Student: What surface does this nanobody cover on its target, Immunity protein 51 from Actinomycetes?

Target: MPFLVVERDQFVARFPASPADDLEQLEDQDFYVTLTGGPTYYATVMTLGAIDAALRRWAVTGEAAGGRYFFTTDLVITPRPGLTAMIDAIEGLVREGEIGGACQVIPDPT

Starting nanobody: QVQLVESGGGLVQPGRSLRLSCAASGYSFLATWMAWYRQAPGKQRELVASINFLGRTYYADSVKGRFTISRDNGKNTVYLQMNSLKPEDTAVYYCNVRAPQYWGQGTQVTVSS

A model of the two together, with the target as the first chain:
Amino acid sequence: MPFLVVERDQFVARFPASPADDLEQLEDQDFYVTLTGGPTYYATVMTLGAIDAALRRWAVTGEAAGGRYFFTTDLVITPRPGLTAMIDAIEGLVREGEIGGACQVIPDPT
Amino acid sequence: QVQLVESGGGLVQPGRSLRLSCAASGYSFLATWMAWYRQAPGKQRELVASINFLGRTYYADSVKGRFTISRDNGKNTVYLQMNSLKPEDTAVYYCNVRAPQYWGQGTQVTVSS
């Protein structure tokens, strides 16, 4: 599985890519965020629109008590879609020392 | 407690098909991403395919066009339709929920003539 890789001073973010994806229009994406010399975190980054779409879908499928709630321990919400906005949000979490409280530690996917 | 139970593995000849199923049990509605991984002897576990709650799918290059991941409405079940199987597809296939992280016990797929 090819992962795209984005490198920053404090971390490397990896995410699965589809050739069909317009990366600057993404409304949801999961990331594997490896801190320099540190652990790998899993982050689910979503816009409010993507969360609303999930809740509406679950109202049809019956998931989450018919879409009455949405939660996860690794959710990061961005006001704008796209890879740039998502990576900027992750970088903020890392710089502020908040990623360990917001996201799960997981094994490296590779 | 959430559990993932895989089924549908077996021994098949090259060029044949198998359909894997993964049923999630327990009281979780957090399956935003469900995935299939595989691990061949002596190799690292690799992502094969994934699907999220919005219907977005990802496939490893080695399986594109041959494998299809799908999700059954309302049943917390994910499937992997594996067509045109090759000896290289031989592995233990694991079902996965990414957040929170849960793994199944795996189902063996063996492709041999």

Tutor: A patch of strands, loops and helix, mixing acidic and hydrophobic side chains. All structures and binding effects here are computed, not measured. Numbering is sequential along each chain; substitutions are the binder's, and the residues they contact are the target's.

Student: Where does N to T at position 52 with Y to N at 58 land?

Tutor: Above the start in the predictions, becoming the current lead. In CDR2, threonine keeps the hydrogen bond to target D28 and adds packing there. Asparagine retains S18 but gives up A17 and Q29. Either substitution could be responsible.

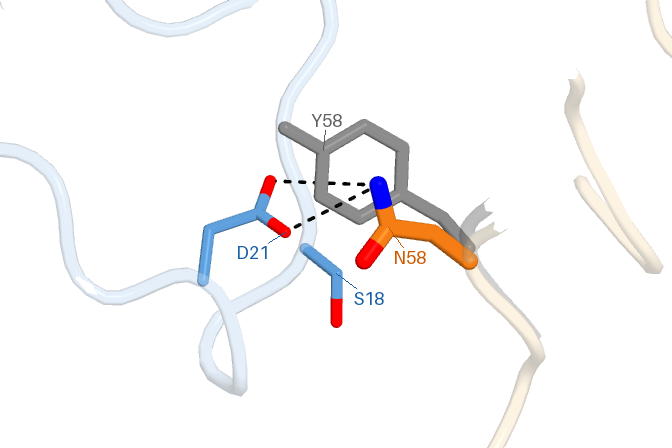
Y to N at 58 near target S18 and D21, with the old side chain gray (overlaid on the new pose), the new orange and target residues blue. These views use one predicted model apiece and draw its polar contacts as dashes; only those that persist from model to model count as bonds in the text.

Student: How would you characterise L to I at 30, P to R at 100 and Q to G at 101?

Tutor: Favourable: predicted binding improves, and we keep all three. The pose shifts, and CDR1's isoleucine rests against target F71 and T72, which leucine only grazed. In CDR3, position 100 trades P109 for F3, and 101 leaves P107.

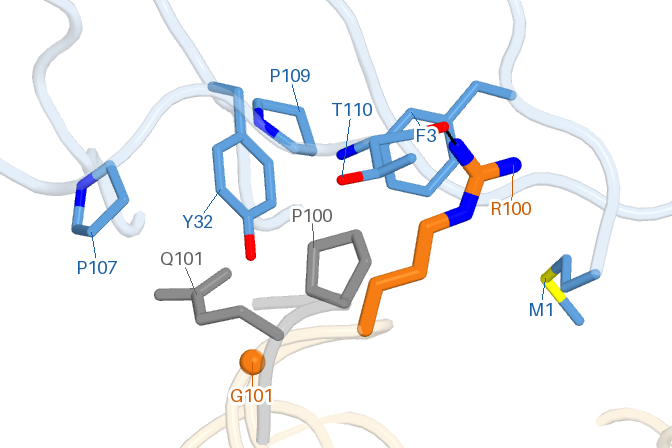
P to R at 100 and Q to G at 101, with target F3, Y32, P107 and P109.

Student: What does R to I at 98 do to affinity?

Tutor: Predicted affinity drops sharply. This CDR3 arginine forms a salt bridge with target D74 and hydrogen bonds with T73 and Y32. Isoleucine merely brushes Y32 and Y42, and the pose moves, suggesting a long, polar side chain anchors this loop.

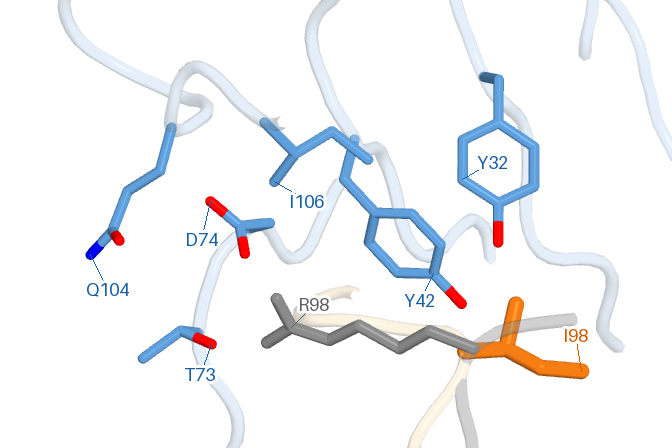
R to I at 98, with target Y32, Y42, T73 and D74.

Student: Should T to A at 32 with L to F at 54 go into affinity maturation?

Tutor: No; the pair seems to undermine predicted binding badly, leaving no reliable pose. Alanine cannot make threonine's hydrogen bonds to target D30 and Y42, and phenylalanine may crowd leucine's site among D28, M46, A50 and F70.

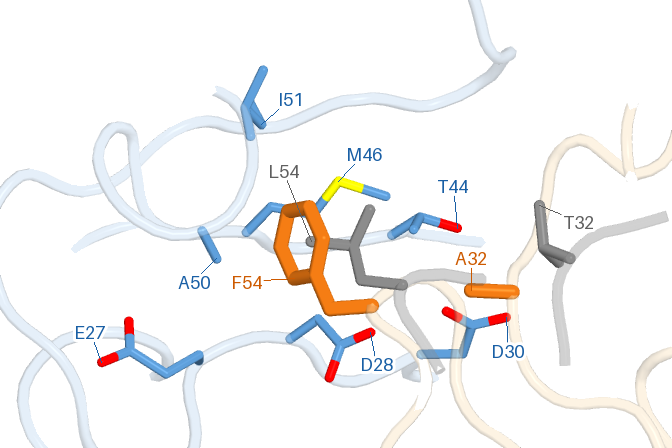
T to A at 32 and L to F at 54, overlaid on the earlier pose, with target D28, D30, M46 and A50.

Student: Is the variant with W to Y at 33 and R to Q at 56 a stronger binder?

Tutor: No, it is predicted to be far weaker, with no trustworthy placement. Tryptophan lies against target M1, P16 and D30, while arginine pairs with D21 and D28. Losing that charge may matter, but the substitutions cannot be separated.

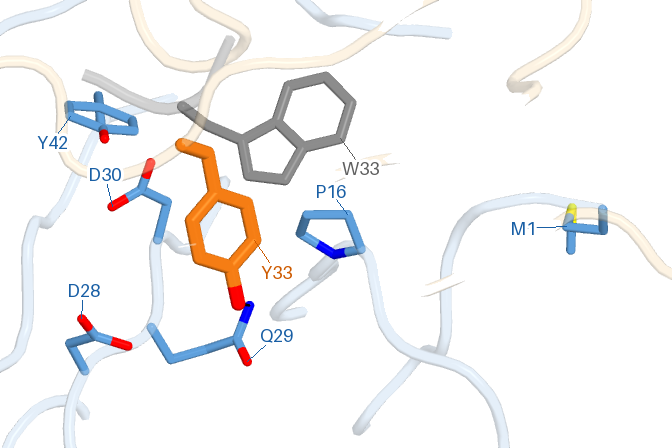
W to Y at 33, with target M1, P16 and D30.

Student: Where do I to L at 30, L to T at 54 and G to D at 101 land?

Tutor: Far below the current lead, without a dependable predicted pose. Threonine may underfill leucine's hydrophobic site, aspartate brings negative charge toward an acidic target, and reverting position 30 may loosen contact with F71 and T72.

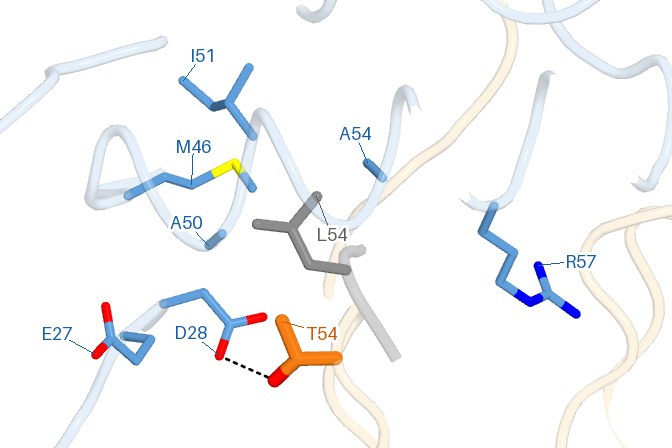
L to T at 54, with target D28, M46 and A50.

Student: How about I to R at 30 with W to A at 33?

Tutor: Favourable: modelled binding improves, giving a new lead. Arginine leaves its predecessor's site for target E63, A64 and Y69, while alanine keeps only D30. The pose shifts, perhaps freed by losing tryptophan's bulk, and binder A31 now meets F71 and T72.

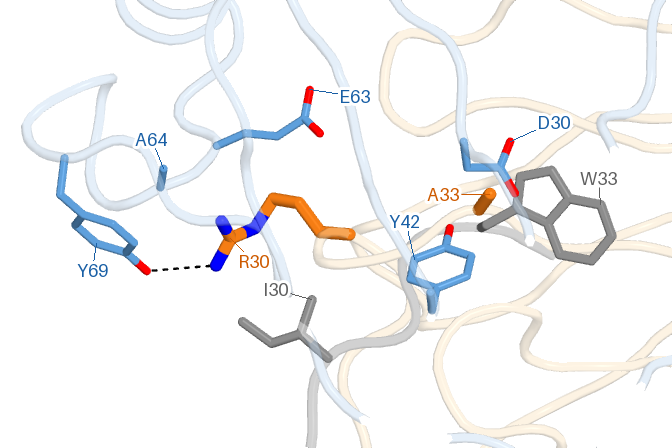
I to R at 30 and W to A at 33, old binder overlaid on the new pose, with target D30, E63 and Y69.

Student: How does affinity respond to A to H at 31 with T to S at 32?

Tutor: Predicted affinity increases, so both stay. Histidine preserves the contacts with target F71 and T72, and serine, like threonine, skims Y42. Binder A33 gains a backbone hydrogen bond to Y42, but other contacts disappear, leaving the cause uncertain.

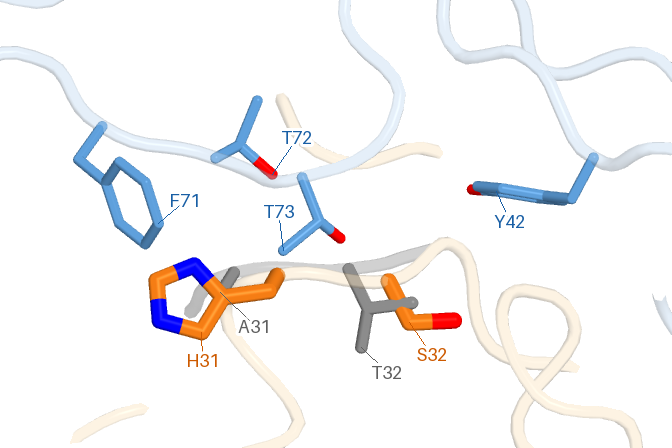
A to H at 31 and T to S at 32, with target Y42, F71 and T72.

Student: Should we adopt S to N at 32 with S to K at 50?

Tutor: No; predicted binding suffers greatly. Asparagine loses serine's light touch on target Y42, while lysine still meets P16. Binder A33 loses D30 and Y42, so the larger side chains may push CDR1 away.

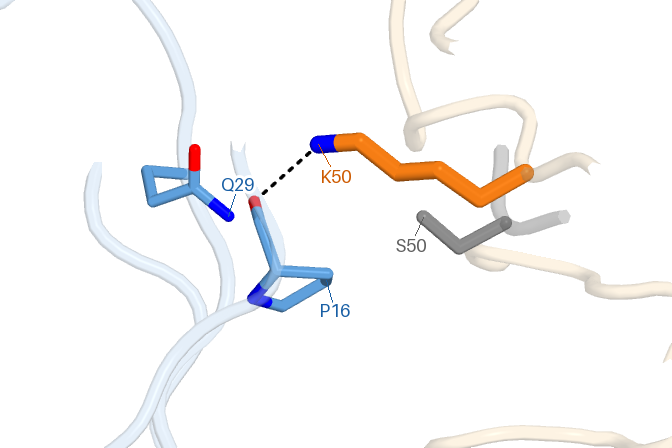
S to K at 50, with target P16 and Q29.

Student: Does F to I at 29 make a stronger binder?

Tutor: Yes, it is predicted stronger and becomes the lead. Neither residue steadily touches the target, but binder R30 gains a hydrogen bond to F71's backbone, and binder R98 one to Y32. Loop shape may be responsible.

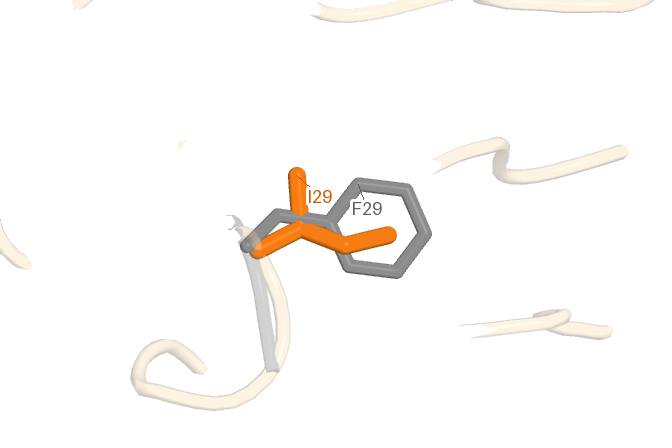
F to I at 29, with no target residue close enough to draw.

Student: Where does F to I at 53 with R to Q at 98 land?

Tutor: Below the lead, as modelled. Of phenylalanine's partners, target M46, W58, F70 and T72, isoleucine keeps only F70. Glutamine hydrogen-bonds to D30 and Y32 but cannot reproduce arginine's salt bridge, now with D30. Both losses could contribute.

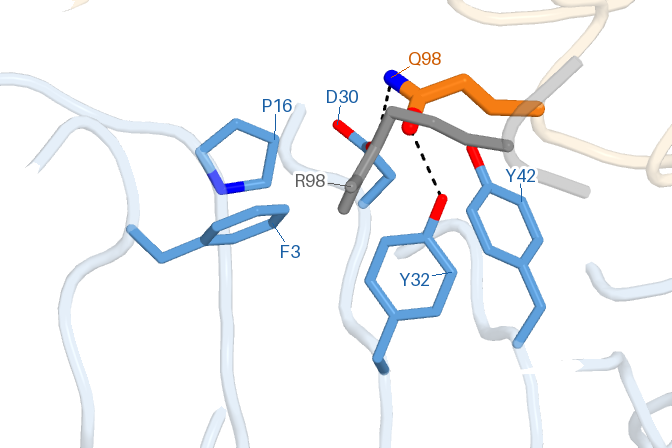
R to Q at 98, with target D30, Y32 and Y42.

Student: How would you characterise G to N at 55?

Tutor: Neutral: predicted binding is essentially unaltered, so the lead stands. Glycine hardly reaches target D28, and asparagine makes no lasting contact.

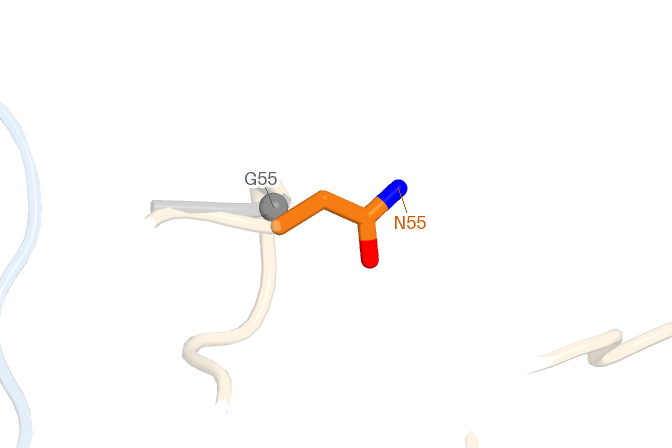
G to N at 55, with no target residue near enough to show.

Student: What do A to R at 33 and G to P at 101 do to affinity?

Tutor: Computed affinity falls steeply. Arginine keeps target D30 and reaches T44, but loses the backbone hydrogen bond to Y42, perhaps through crowding. Proline sits closer against P107 than glycine, yet may stiffen CDR3.

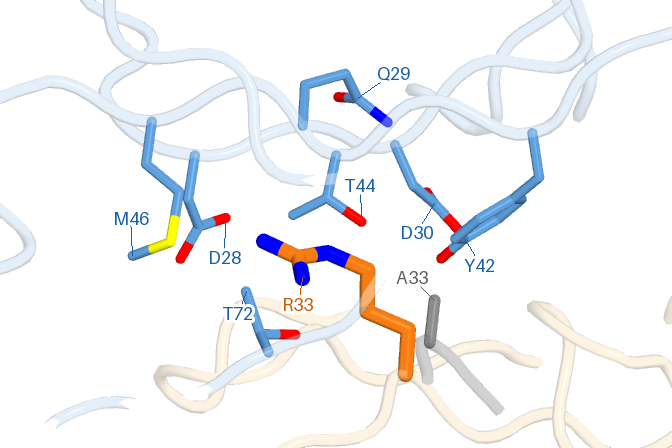
A to R at 33, with target D30, Y42 and T44.

Student: Should A to S at 33, T to S at 52 and L to F at 54 go forward?

Tutor: No; together they seem very damaging to predicted binding. Position 33 gains a hydrogen bond to target D30, but 52 and 54 both lose theirs to D28. Phenylalanine reaches A54 and W58, apparently without compensating.

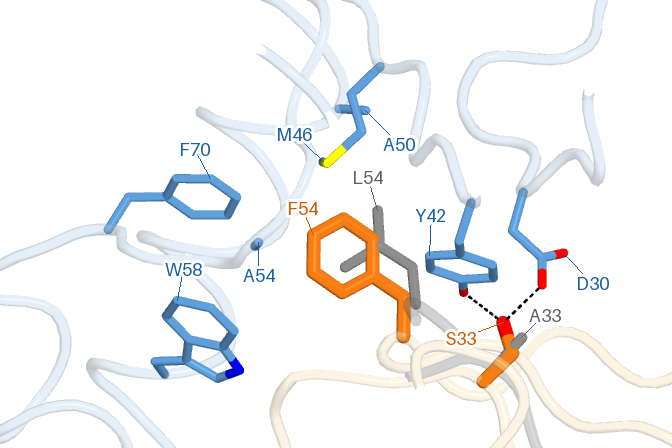
L to F at 54 and A to S at 33, with target D30, M46, A54 and W58.

Student: Is R to A at 30 with A to Y at 99 stronger?

Tutor: No, much weaker by prediction. Alanine forfeits the salt bridge to target E63 and the bond to F71. Tyrosine extends beyond Y42 to T73, D74 and Q104, but may displace binder R100, whose salt bridge to D74 disappears.

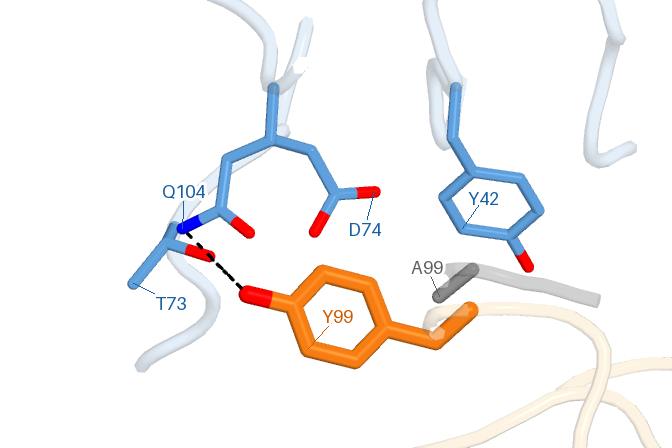
A to Y at 99, with target Y42, T73, D74 and Q104.

Student: Where does H to A at 31 with R to L at 100 land?

Tutor: Below the lead in the predictions. Alanine loses histidine's hold on target F71 and T72. Leucine cannot pair with D74 as arginine does, and only skirts I106 and P107.

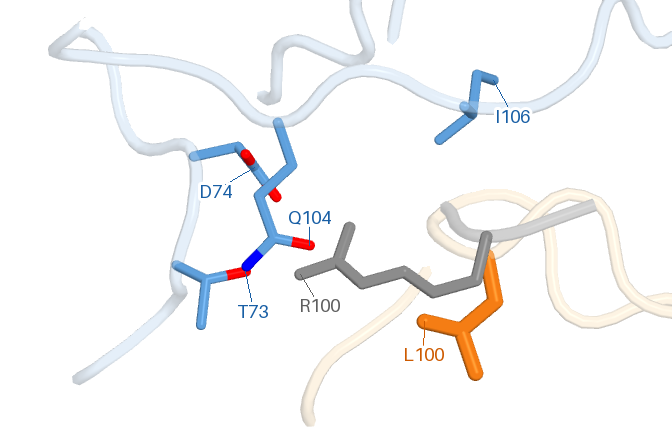
R to L at 100, with target D74, Q104 and I106.

Student: And the effect of F to L at 53?

Tutor: Neutral: predicted binding is about the same, and the lead stays. Leucine keeps target M46 and T72 while losing W58 and F70, so the ring seems dispensable.

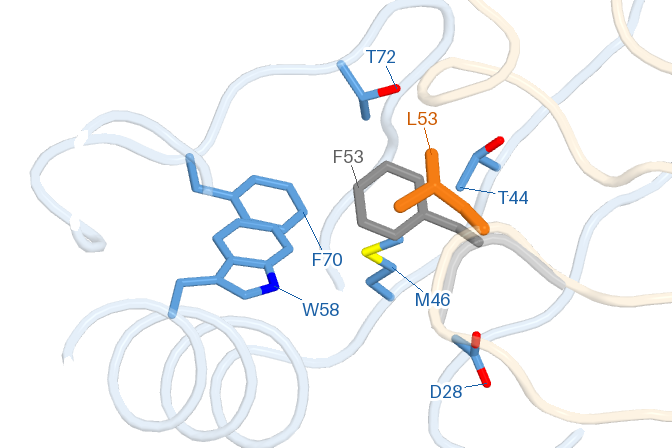
F to L at 53, with target M46, W58, F70 and T72.

Student: Which design is best overall?

Tutor: The one completed by F to I at 29, predicted to bind far better than the start, with a confidently modelled interface.

Final nanobody: QVQLVESGGGLVQPGRSLRLSCAASGYSIRHSAMAWYRQAPGKQRELVASITFLGRTNYADSVKGRFTISRDNGKNTVYLQMNSLKPEDTAVYYCNVRARGYWGQGTQVTVSS

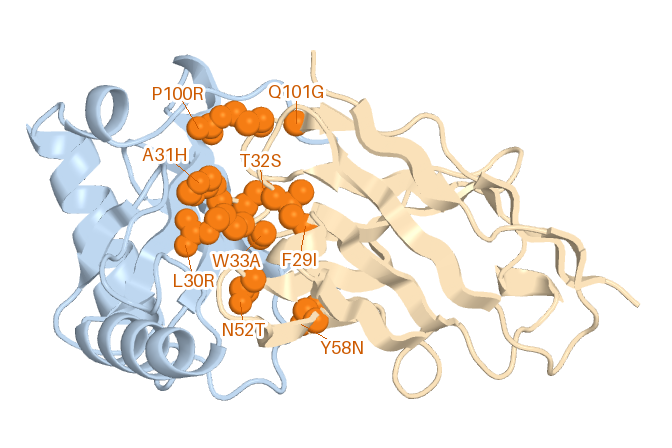
The final complex, target pale blue and binder pale orange, with side chains changed from the start as orange spheres.

Student: What does this target want from a binder?

Tutor: The predictions favour arginines at binder positions 30, 98 and 100, facing target E63, D30 and D74. They also favour histidine at 31 against F71 and T72, threonine at 52 and arginine at 56 around D28, phenylalanine or leucine at 53 and leucine at 54 against M46, and isoleucine supporting CDR1 at 29.

They argue against removing those arginines, replacing leucine 54, or enlarging the small residues at 32, 33, 50 and 99. Most of that evidence comes from combined substitutions; the clearest single warning is against isoleucine at 98.